# Shaping a nanobody against pyridoxamine 5'-phosphate oxidase

The target is a pyridoxamine 5'-phosphate oxidase from Actinomycetes. The site is a helical surface together with a nearby strand and loop, and the binder is a 125-residue nanobody.

Target sequence: MDTASAPTGPAAAGELTSEECWERLARHELGRLAYRLVDEVHLVPINYVVDGGALLFRTAAGGKLLAAALHSEVALEIDWHDTSSAWSVVARGRLRRLDEREEHRLDAEVRQSWLEGPTYDVVELRPTVVTGRSFQLRARPAELADAD

Starting nanobody: DVQLVESGGGLVQAGGSLRLSCAASGFTGTVIYMYWGRQAPGKGREWVSGIWTSDGETAYASSVKGRFTISRDNAKNTLYLQMNNLKPEDTALYYCAKDVFINDPGRPPGLENYWGQGTQVTVSS

Computed backbone of the complex, before any changes:
């Protein structure tokens, strides 16, 4: 059971609720995907879109990422910060390749904006676990004004 | 049963206006994002405009910014799209959609996406 939770209040430090995690996933488009291949951990940037309870993105056709996903769980991470606060969300699950009939799940603008290349696969991450954290950052001290 | 029903489409001359509505029923869970999309004949689906329920923030595709306005009636959970200064390239089937956070006992929490059947907007030149 996913038990991620956050303290009361929008800026409180601690765990994000599942609802807060999914809102952040839905509001963002750039993440880091971690996967294991043999004895190595790989970390790559991806542009994704949310489609219902899934995350969709493109990857090089027949590449190592898709092969690794068939054998192990992957993790997608997103985060954000400003001067006073930060948060992160991690979604875990397995990848599945979409077939050509499923590519209609992508809007035309999304398809146009993704990585262009001679071949690619569209993959789906349907997370089984989503967790998140929020933090209050220390404000940087105001510097004393220079005498000039 | 979750149902989304769009209305307000029709035939209009270029430069005209239409107001689309989307009525919703049968939802469980919390609506977190509501949006309009459109699909012209022979084209893929295109996101048009969305509104976040948590803070009311809106966003627009560049092709409609300044001409279209998304809004909602929180009391009835109805979504609207005011379309002004319509152009022939706005001709499309317009559909509403909602992302709903579901956290039912006995299953993992997550989002479900729901779509209506759409309402046709045709802009003559």
């Amino acid at each position: 059971m996913d038990t991620a939770s956050a303290p009361t209040g929008p800026a409180a430090a601690g765990e994000l609720t599942s609802e807060e995690c999914w809102e952040r996933l839905a509001r963002h488009e750039l993440g880091r995907l971690a996967y294991r291949l043999v004895d190595e951990v790989h970390l790559v940037p991806i542009n994704y879109v949310v489609d219902g309870g899934a995350l969709l993105f493109r990857t090089a056709a027949g590449g190592k990422l898709l092969a690794a996903a068939l054998h192990s769980e992957v993790a997608l991470e997103i985060d954000w910060h400003d001067t006073s606060s930060a948060w992160s969300v991690v979604a875990r699950g397995r990848l599945r390749r979409l077939d050509e009939r499923e590519e209609h799940r992508l809007d035309a603008e999304v398809r146009q904006s993704w990585l262009e290349g001679p071949t690619y696969d569209v993959v789906e991450l349907r997370p089984t676990v989503v967790t998140g954290r929020s933090f209050q950052l220390r404000a940087r001290p105001a510097e004393l004004a220079d005498a000039d | 049963d979750v149902q989304l029903v769009e209305s307000g489409g029709g035939l209009v001359q270029a430069g005209g206006s239409l107001r689309l509505s989307c009525a919703a029923s049968g939802f469980t869970g919390t609506v977190i994002y509501m949006y309009w999309g459109r699909q012209a004949p022979g084209k893929g689906r295109e996101w048009v405009s969305g509104i976040w329920t948590s803070d009311g923030e809106t966003a627009y595709a560049s092709s409609v910014k300044g001409r279209f306005t998304i809004s909602r009636d929180n009391a009835k959970n109805t979504l609207y799209l005011q379309m002004n200064n319509l152009k022939p390239e706005d001709t499309a089937l317009y559909y509403c959609a909602k992302d709903v956070f579901i956290n039912d006992p006995g299953r993992p929490p997550g989002l479900e996406n729901y779509w209506g059947q759409g309402t046709q907007v045709t802009v003559s030149s």

Structures and effects on binding alike are computer predictions, not measurements. Numbering runs sequentially along each chain and follows no antibody scheme.

The target's helix presents S18, E19, W22, E23, A26 and R27, its strand V50, and its loop G52 and G53. Each round makes one or two swaps in the nanobody's binding loops (CDR1 to CDR3) and compares the result with the working design, the best version so far. Swaps are carried forward only when the variant comes out ahead.

## CDR1 and CDR3 around the target's W22

Q: Round 1 combines I32V and L111Y. In CDR1, I32 rests against the target's E19 and E23. In CDR3, L111 lies on the target's W22 and makes a backbone hydrogen bond with G53. How does the pair fare?

A: It comes out far behind in the prediction, with no reliable placement on the target. Valine may cover too little of the helix, or tyrosine may be too bulky beside W22, but the effects cannot be separated.

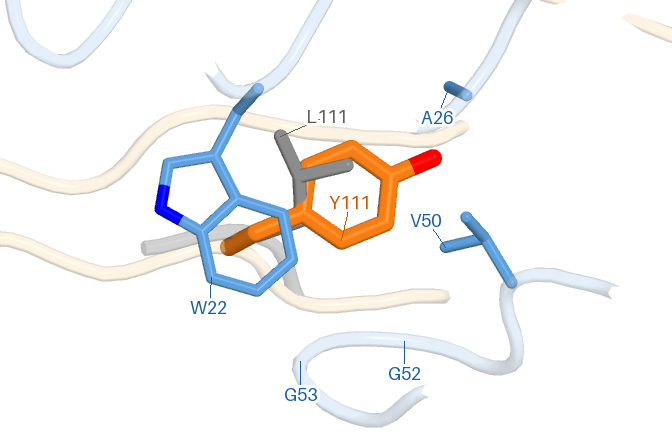
L111Y is laid onto the earlier pose near target W22, V50 and G53, with the old side chain gray, the new one orange and the target's residues blue. Here and below, any dashes link polar atoms that lie close in one sampled model; the text follows the consensus of the predictions, so the two can differ.

Q: Round 2 tries G110S in CDR3, where the glycine only grazes the target's W22. What does a small polar side chain do here?

A: It is expected to help, and G110S joins the working design. S110 settles against the target's G52. Its neighbor L111 gains contact with the target's V50 and moves its backbone hydrogen bond from G53 to G52, while the binder's P109 leaves the target's S18. The benefit probably reflects this reseating of the loop as well as serine's own contact.

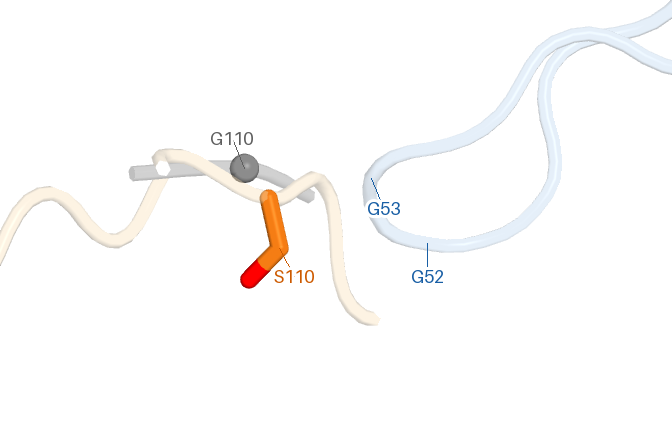
G110S is shown beside target G52 and G53, with the old binder laid onto the new pose.

Q: Round 3 pairs Y33R in CDR1 with N103D in CDR3. Y33 has no consistent contact with the target, and N103 just brushes its S18. What follows from charging both positions?

A: The pair is predicted to be strongly deleterious, and no dependable complex emerges. The contacts do not explain this. A change in loop shape is possible, but neither swap can be singled out.

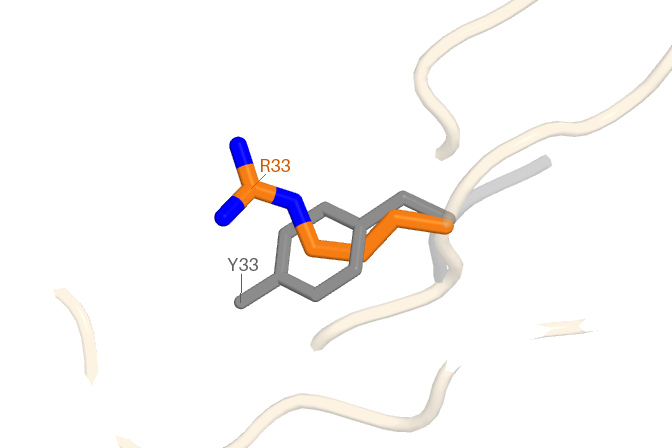
Y33R is laid onto the earlier pose, with no target residue near enough to draw.

Q: Round 4 makes L111Q. The leucine now sits against the target's W22 and V50, with its backbone bonded to G52. Can glutamine take its place?

A: The swap is expected to hurt badly, leaving the nanobody's position uncertain. Glutamine is similar in size but ends in a polar amide, which likely suits the nonpolar faces of tryptophan and valine poorly.

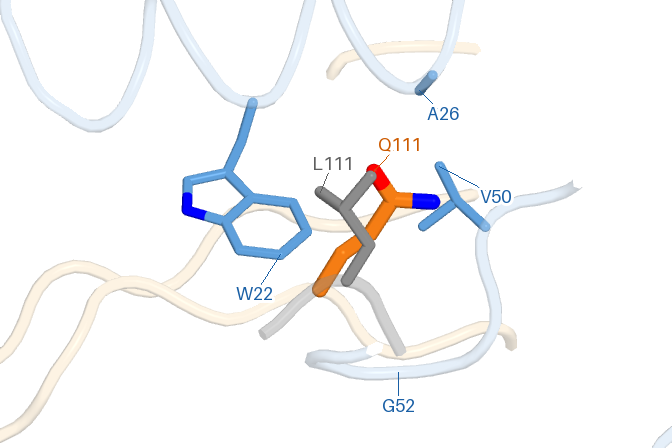
L111Q is overlaid on the earlier pose among target W22, A26, V50 and G52.

Q: Round 5 tries L111F at the same contact with the target's W22, V50 and G52. How does an aromatic hydrophobe compare?

A: Phenylalanine falls far behind in the prediction, and no trustworthy binding mode is found. Hydrophobicity alone seems insufficient. Branched leucine may fit between W22 and V50 in a way that a larger, flat ring cannot.

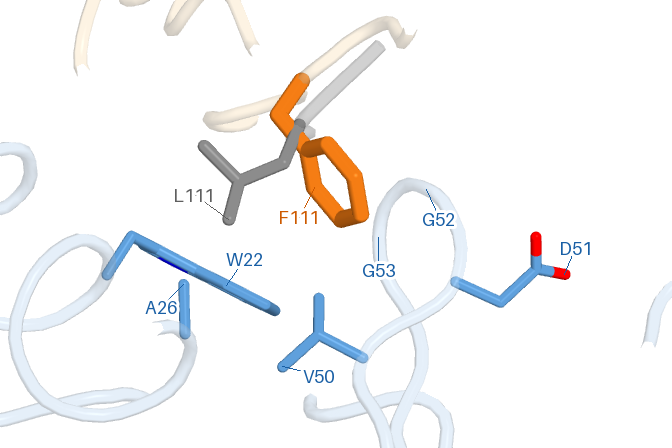
L111F is set on the earlier pose beside target W22, A26 and V50 through G53.

## CDR2 over the target's E23 and R27

Q: Round 6 introduces S54G in CDR2, where the serine hydrogen-bonds to the target's E23. What happens without the side chain?

A: Its removal is predicted to be highly deleterious, and the binder has no clear placement. Glycine lacks a hydroxyl to offer the glutamate and makes the backbone more flexible, either of which could unsettle CDR2.

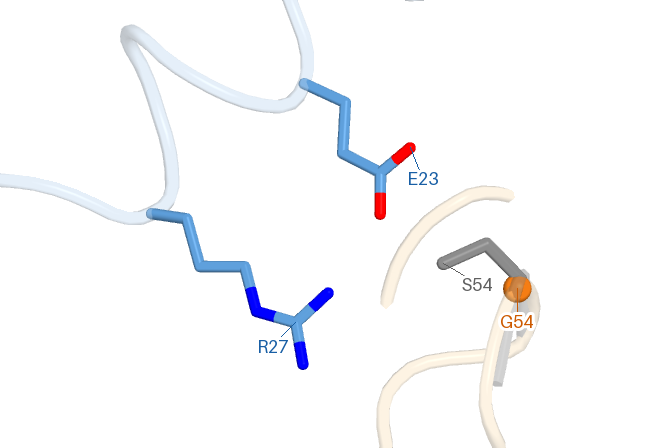
S54G appears on the earlier pose next to target E23 and R27.

Q: Round 7 exchanges one aromatic for another with W52Y. This CDR2 tryptophan lies across the target's E23, A26 and R27. How does tyrosine do?

A: It comes out far behind, with no credible complex predicted. Tryptophan's double ring can cover alanine and the aliphatic stems of the charged residues around it, and tyrosine probably spans too little of that surface.

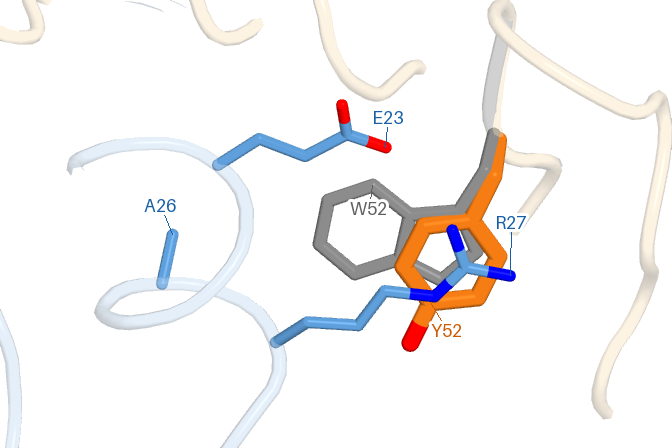
W52Y is laid onto the earlier pose against target E23, A26 and R27.

Q: Round 8 makes S54R and D55E in CDR2. S54 hydrogen-bonds to the target's E23, and D55 forms a salt bridge with its R27. What do longer, charged side chains bring?

A: Together they are expected to hurt severely, and the nanobody cannot be placed with confidence. The charges complement the target on paper, so the trouble may be reach, with either side chain overshooting a partner that is already close.

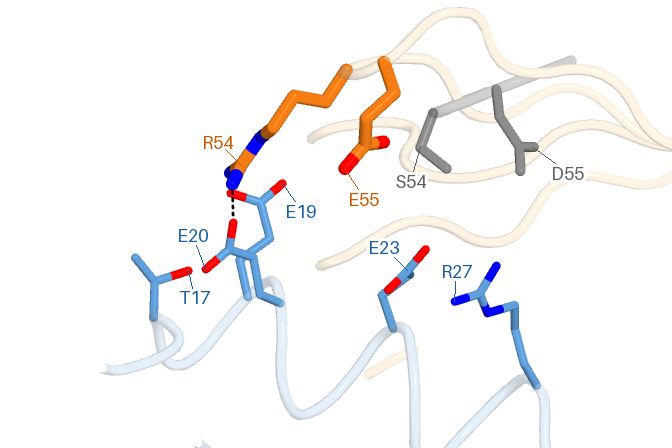
S54R and D55E are shown with target E19, E20, E23 and R27.

Q: Round 9 combines W52L with S110G. W52 covers the target's E23, A26 and R27, while S110 touches its G52. Where does this variant land?

A: It lands far behind in the prediction and has no settled orientation. Restoring G110 alone would simply recreate the starting design, which does have a modelled interface, so the collapse points to W52L. Leucine, like tyrosine, likely offers too small a surface.

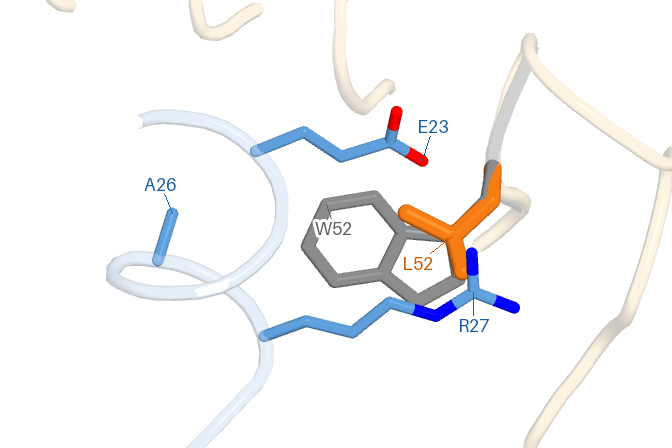
W52L is overlaid on the earlier pose near target E23, A26 and R27.

## CDR3 at the rim of the interface

Q: Round 10 pairs G106D with S110G, both in CDR3. G106 makes no lasting contact with the target, and S110 leans on its G52. What is the effect?

A: The pair is predicted to be strongly deleterious, with no reliable bound arrangement. This variant is the starting design plus G106D, which implicates the aspartate in the loss of the interface. Contacts give no reason, though glycine may allow a turn that the loop needs.

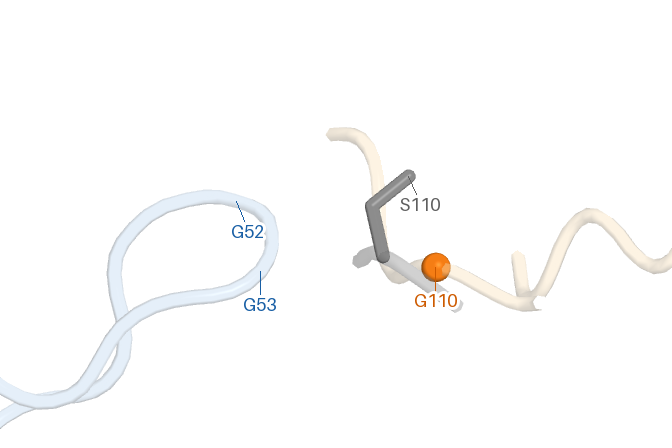
S110G is set on the earlier pose beside target G52 and G53.

Q: Round 11 makes D99L and N103D in CDR3. D99 has no consistent contact with the target, and N103 skims its S18. What comes of removing one acid and adding another?

A: The variant comes out far ahead in the prediction, and both swaps enter the working design. L99 only brushes the target's A26, and D103 still just skims S18, so direct contacts hardly explain the gain. Leucine may suit the surroundings of A26 better than a charge does, or the pair may steady the loop. Neither swap is tested alone, so the credit stays with the pair.

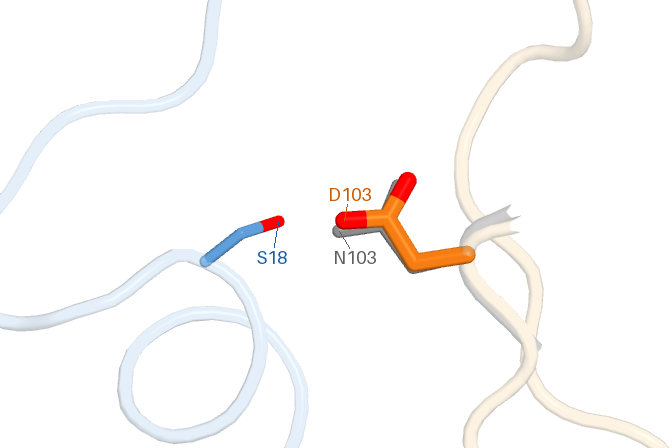
N103D is shown next to target S18.

## Hydrogen bonds to the target's E23 and G52

Q: Round 12 tries S54H, replacing the serine that hydrogen-bonds to the target's E23. Histidine can also donate a hydrogen bond, so how does it compare?

A: It is expected to hurt. The complex is still modelled, but H54 makes only glancing contact with E23 and the hydrogen bond is gone. The ring probably cannot put a donor where serine's short hydroxyl sits.

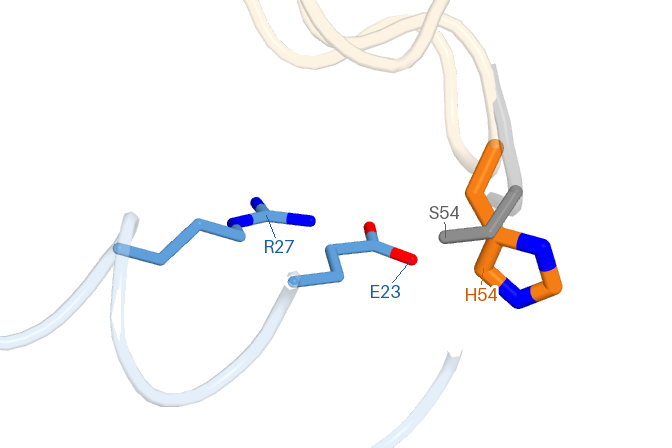
S54H is shown with target E23 and R27.

Q: Round 13 makes S110G and L111G. S110 contacts the target's G52, while L111 rests on its W22 and V50 and bonds to G52 through the backbone. How does a pair of glycines fare?

A: The prediction puts it far behind, without a definite binding mode. Glycine could in principle keep the backbone bond, but the loop loses its hydrophobic contact and likely becomes too mobile to hold that bond in place.

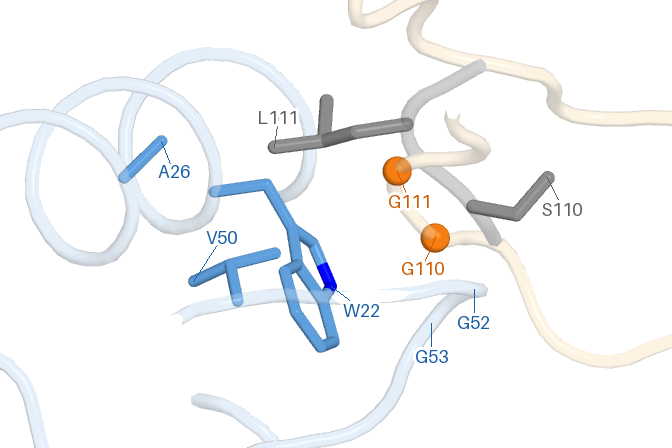
S110G and L111G appear near target W22, V50, G52 and G53.

## The helix around the target's E19, and the neighboring loop

Q: Round 14 combines F101R and S110M in CDR3. F101 nestles against the target's S18, E19 and W22, and S110 against its G52. What do two long, flexible side chains do?

A: They are predicted to be highly deleterious, and no convincing complex results. Arginine might pair with E19, but it may replace phenylalanine's nonpolar packing poorly. Methionine may also crowd the target's loop, so the cause remains open.

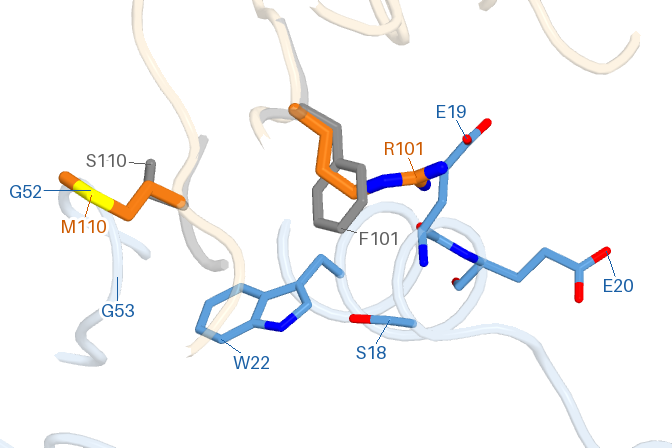
F101R and S110M are laid onto the earlier pose near target S18, E19, W22, G52 and G53.

Q: Round 15 pairs T30L in CDR1 with S110V. T30 touches the target's E19, and S110 its G52. What happens when both hydroxyl side chains become hydrocarbons?

A: The change is expected to hurt greatly. L30 still meets E19, while V110 lies against G53 instead of G52. These modest shifts do not fully explain so large a drop. Leucine may be a poor neighbor for the acid, or branched valine may displace CDR3.

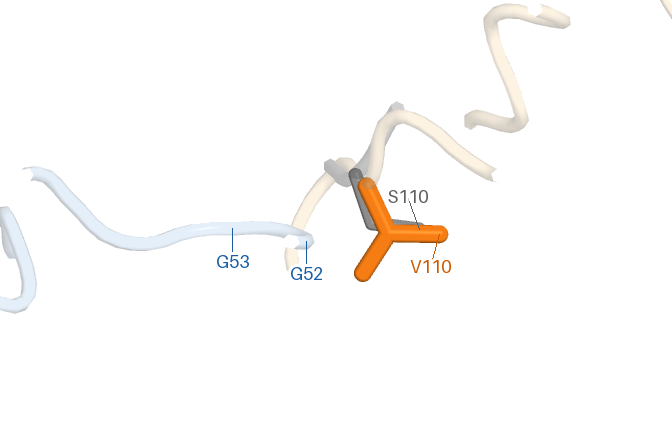
S110V is shown beside target G52 and G53.

Q: Round 16 makes F101Y and S110I. F101 lies against the target's S18, E19 and W22, and S110 against its G52. How does this combination rank?

A: It comes out behind in the prediction. Y101 keeps the ring's contacts and adds a hydrogen bond to S18, and I110 touches both G52 and G53. Added contact is not necessarily a gain: burying the hydroxyl or accommodating isoleucine may cost more than it returns.

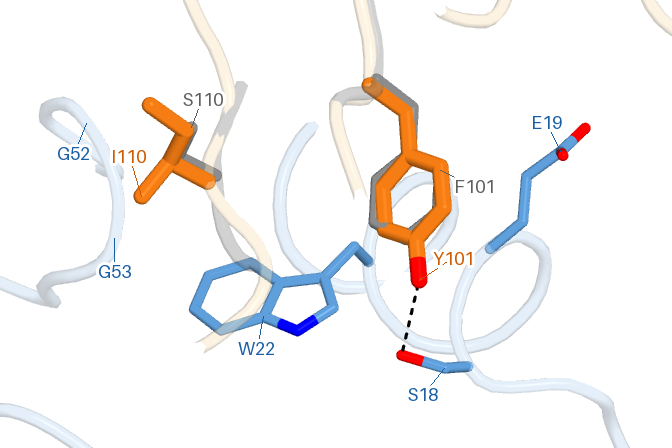
F101Y and S110I are shown with target S18, E19, W22, G52 and G53.

Q: Round 17 tries I32Y in CDR1. In the working design, this isoleucine rests on the target's E23. What does a larger side chain with a hydroxyl do?

A: A strongly deleterious effect is predicted, and the nanobody's placement becomes unreliable. The likely problem is shape, since a long, rigid ring may not fit where compact isoleucine meets the helix.

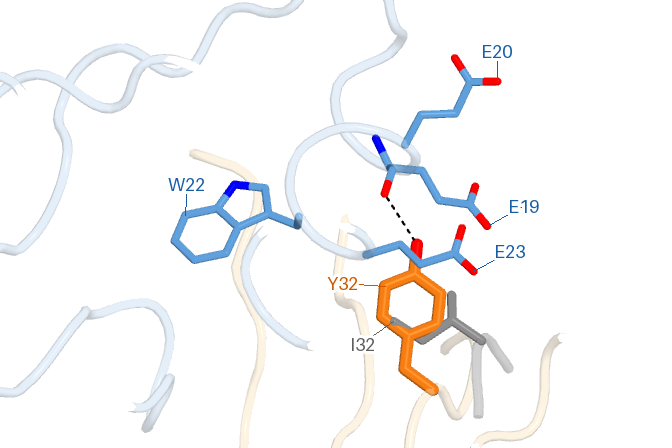
I32Y appears near target E19, E20, W22 and E23.

Q: Round 18 makes F101K, where the phenylalanine contacts the target's S18, E19 and W22. How does a positive charge fare beside that glutamate?

A: Lysine is expected to hurt badly, and it yields no dependable complex. Any attraction to E19 apparently fails to make up for losing a ring against W22 and the adjoining helix surface.

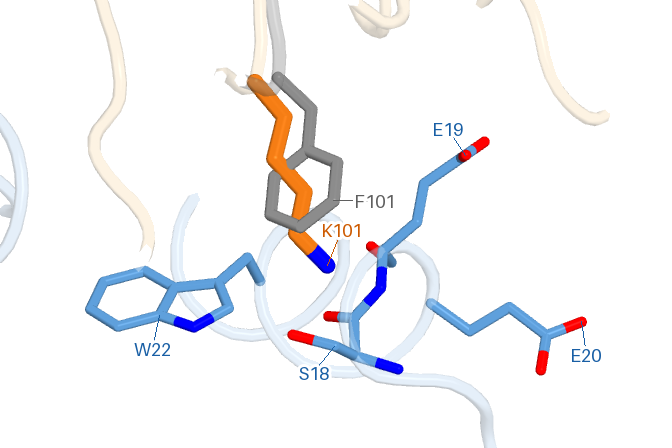
F101K is overlaid on the earlier pose beside target S18, E19, E20 and W22.

## The whole interface

The best design overall is the one from round 11, which carries D99L, N103D and G110S and comes out far ahead of the start in the prediction.

Final nanobody: DVQLVESGGGLVQAGGSLRLSCAASGFTGTVIYMYWGRQAPGKGREWVSGIWTSDGETAYASSVKGRFTISRDNAKNTLYLQMNNLKPEDTALYYCAKLVFIDDPGRPPSLENYWGQGTQVTVSS

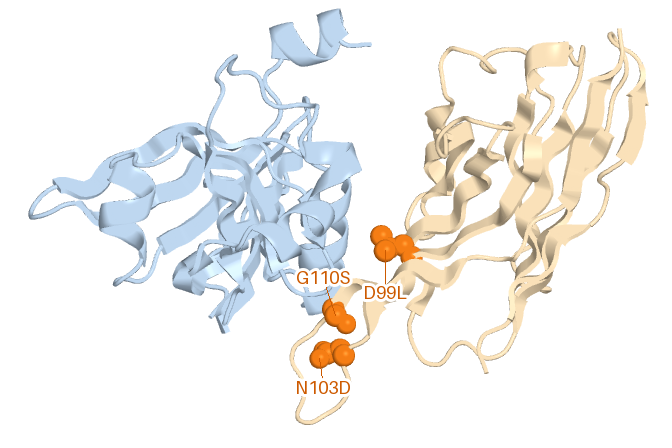
The final complex is shown with the target pale blue, the binder pale orange and the side chains that differ from the start as orange spheres.

Its interface is confidently modelled and uses all three loops. Along the target's helix, the predictions favor a broad tryptophan at binder position 52 over E23, A26 and R27, and a short hydrogen-bond donor, serine, at 54 facing E23. The binder's D55 and E57 form salt bridges with the target's R27, though neither is varied alone. In CDR1, compact T30 and I32 meet the target's E19 and E23, respectively.

Around the target's W22, the favored design places nonpolar CDR3 residues: phenylalanine at 101, proline at 109 and leucine at 111, which also reaches the target's V50 and bonds to the backbone of G52. Serine is the preferred residue at 110, against the target's loop. L99 with D103 is favored as a pair, despite little direct contact.

The predictions argue against shrinking W52, replacing S54, putting an aromatic ring at 32 or 111, making 111 polar or giving 101 a positive charge. They also suggest care with positions such as G106, which can matter without steadily touching the target. Even on this charged helix, they favor side chains that fit closely over those that merely add bulk or an opposite charge.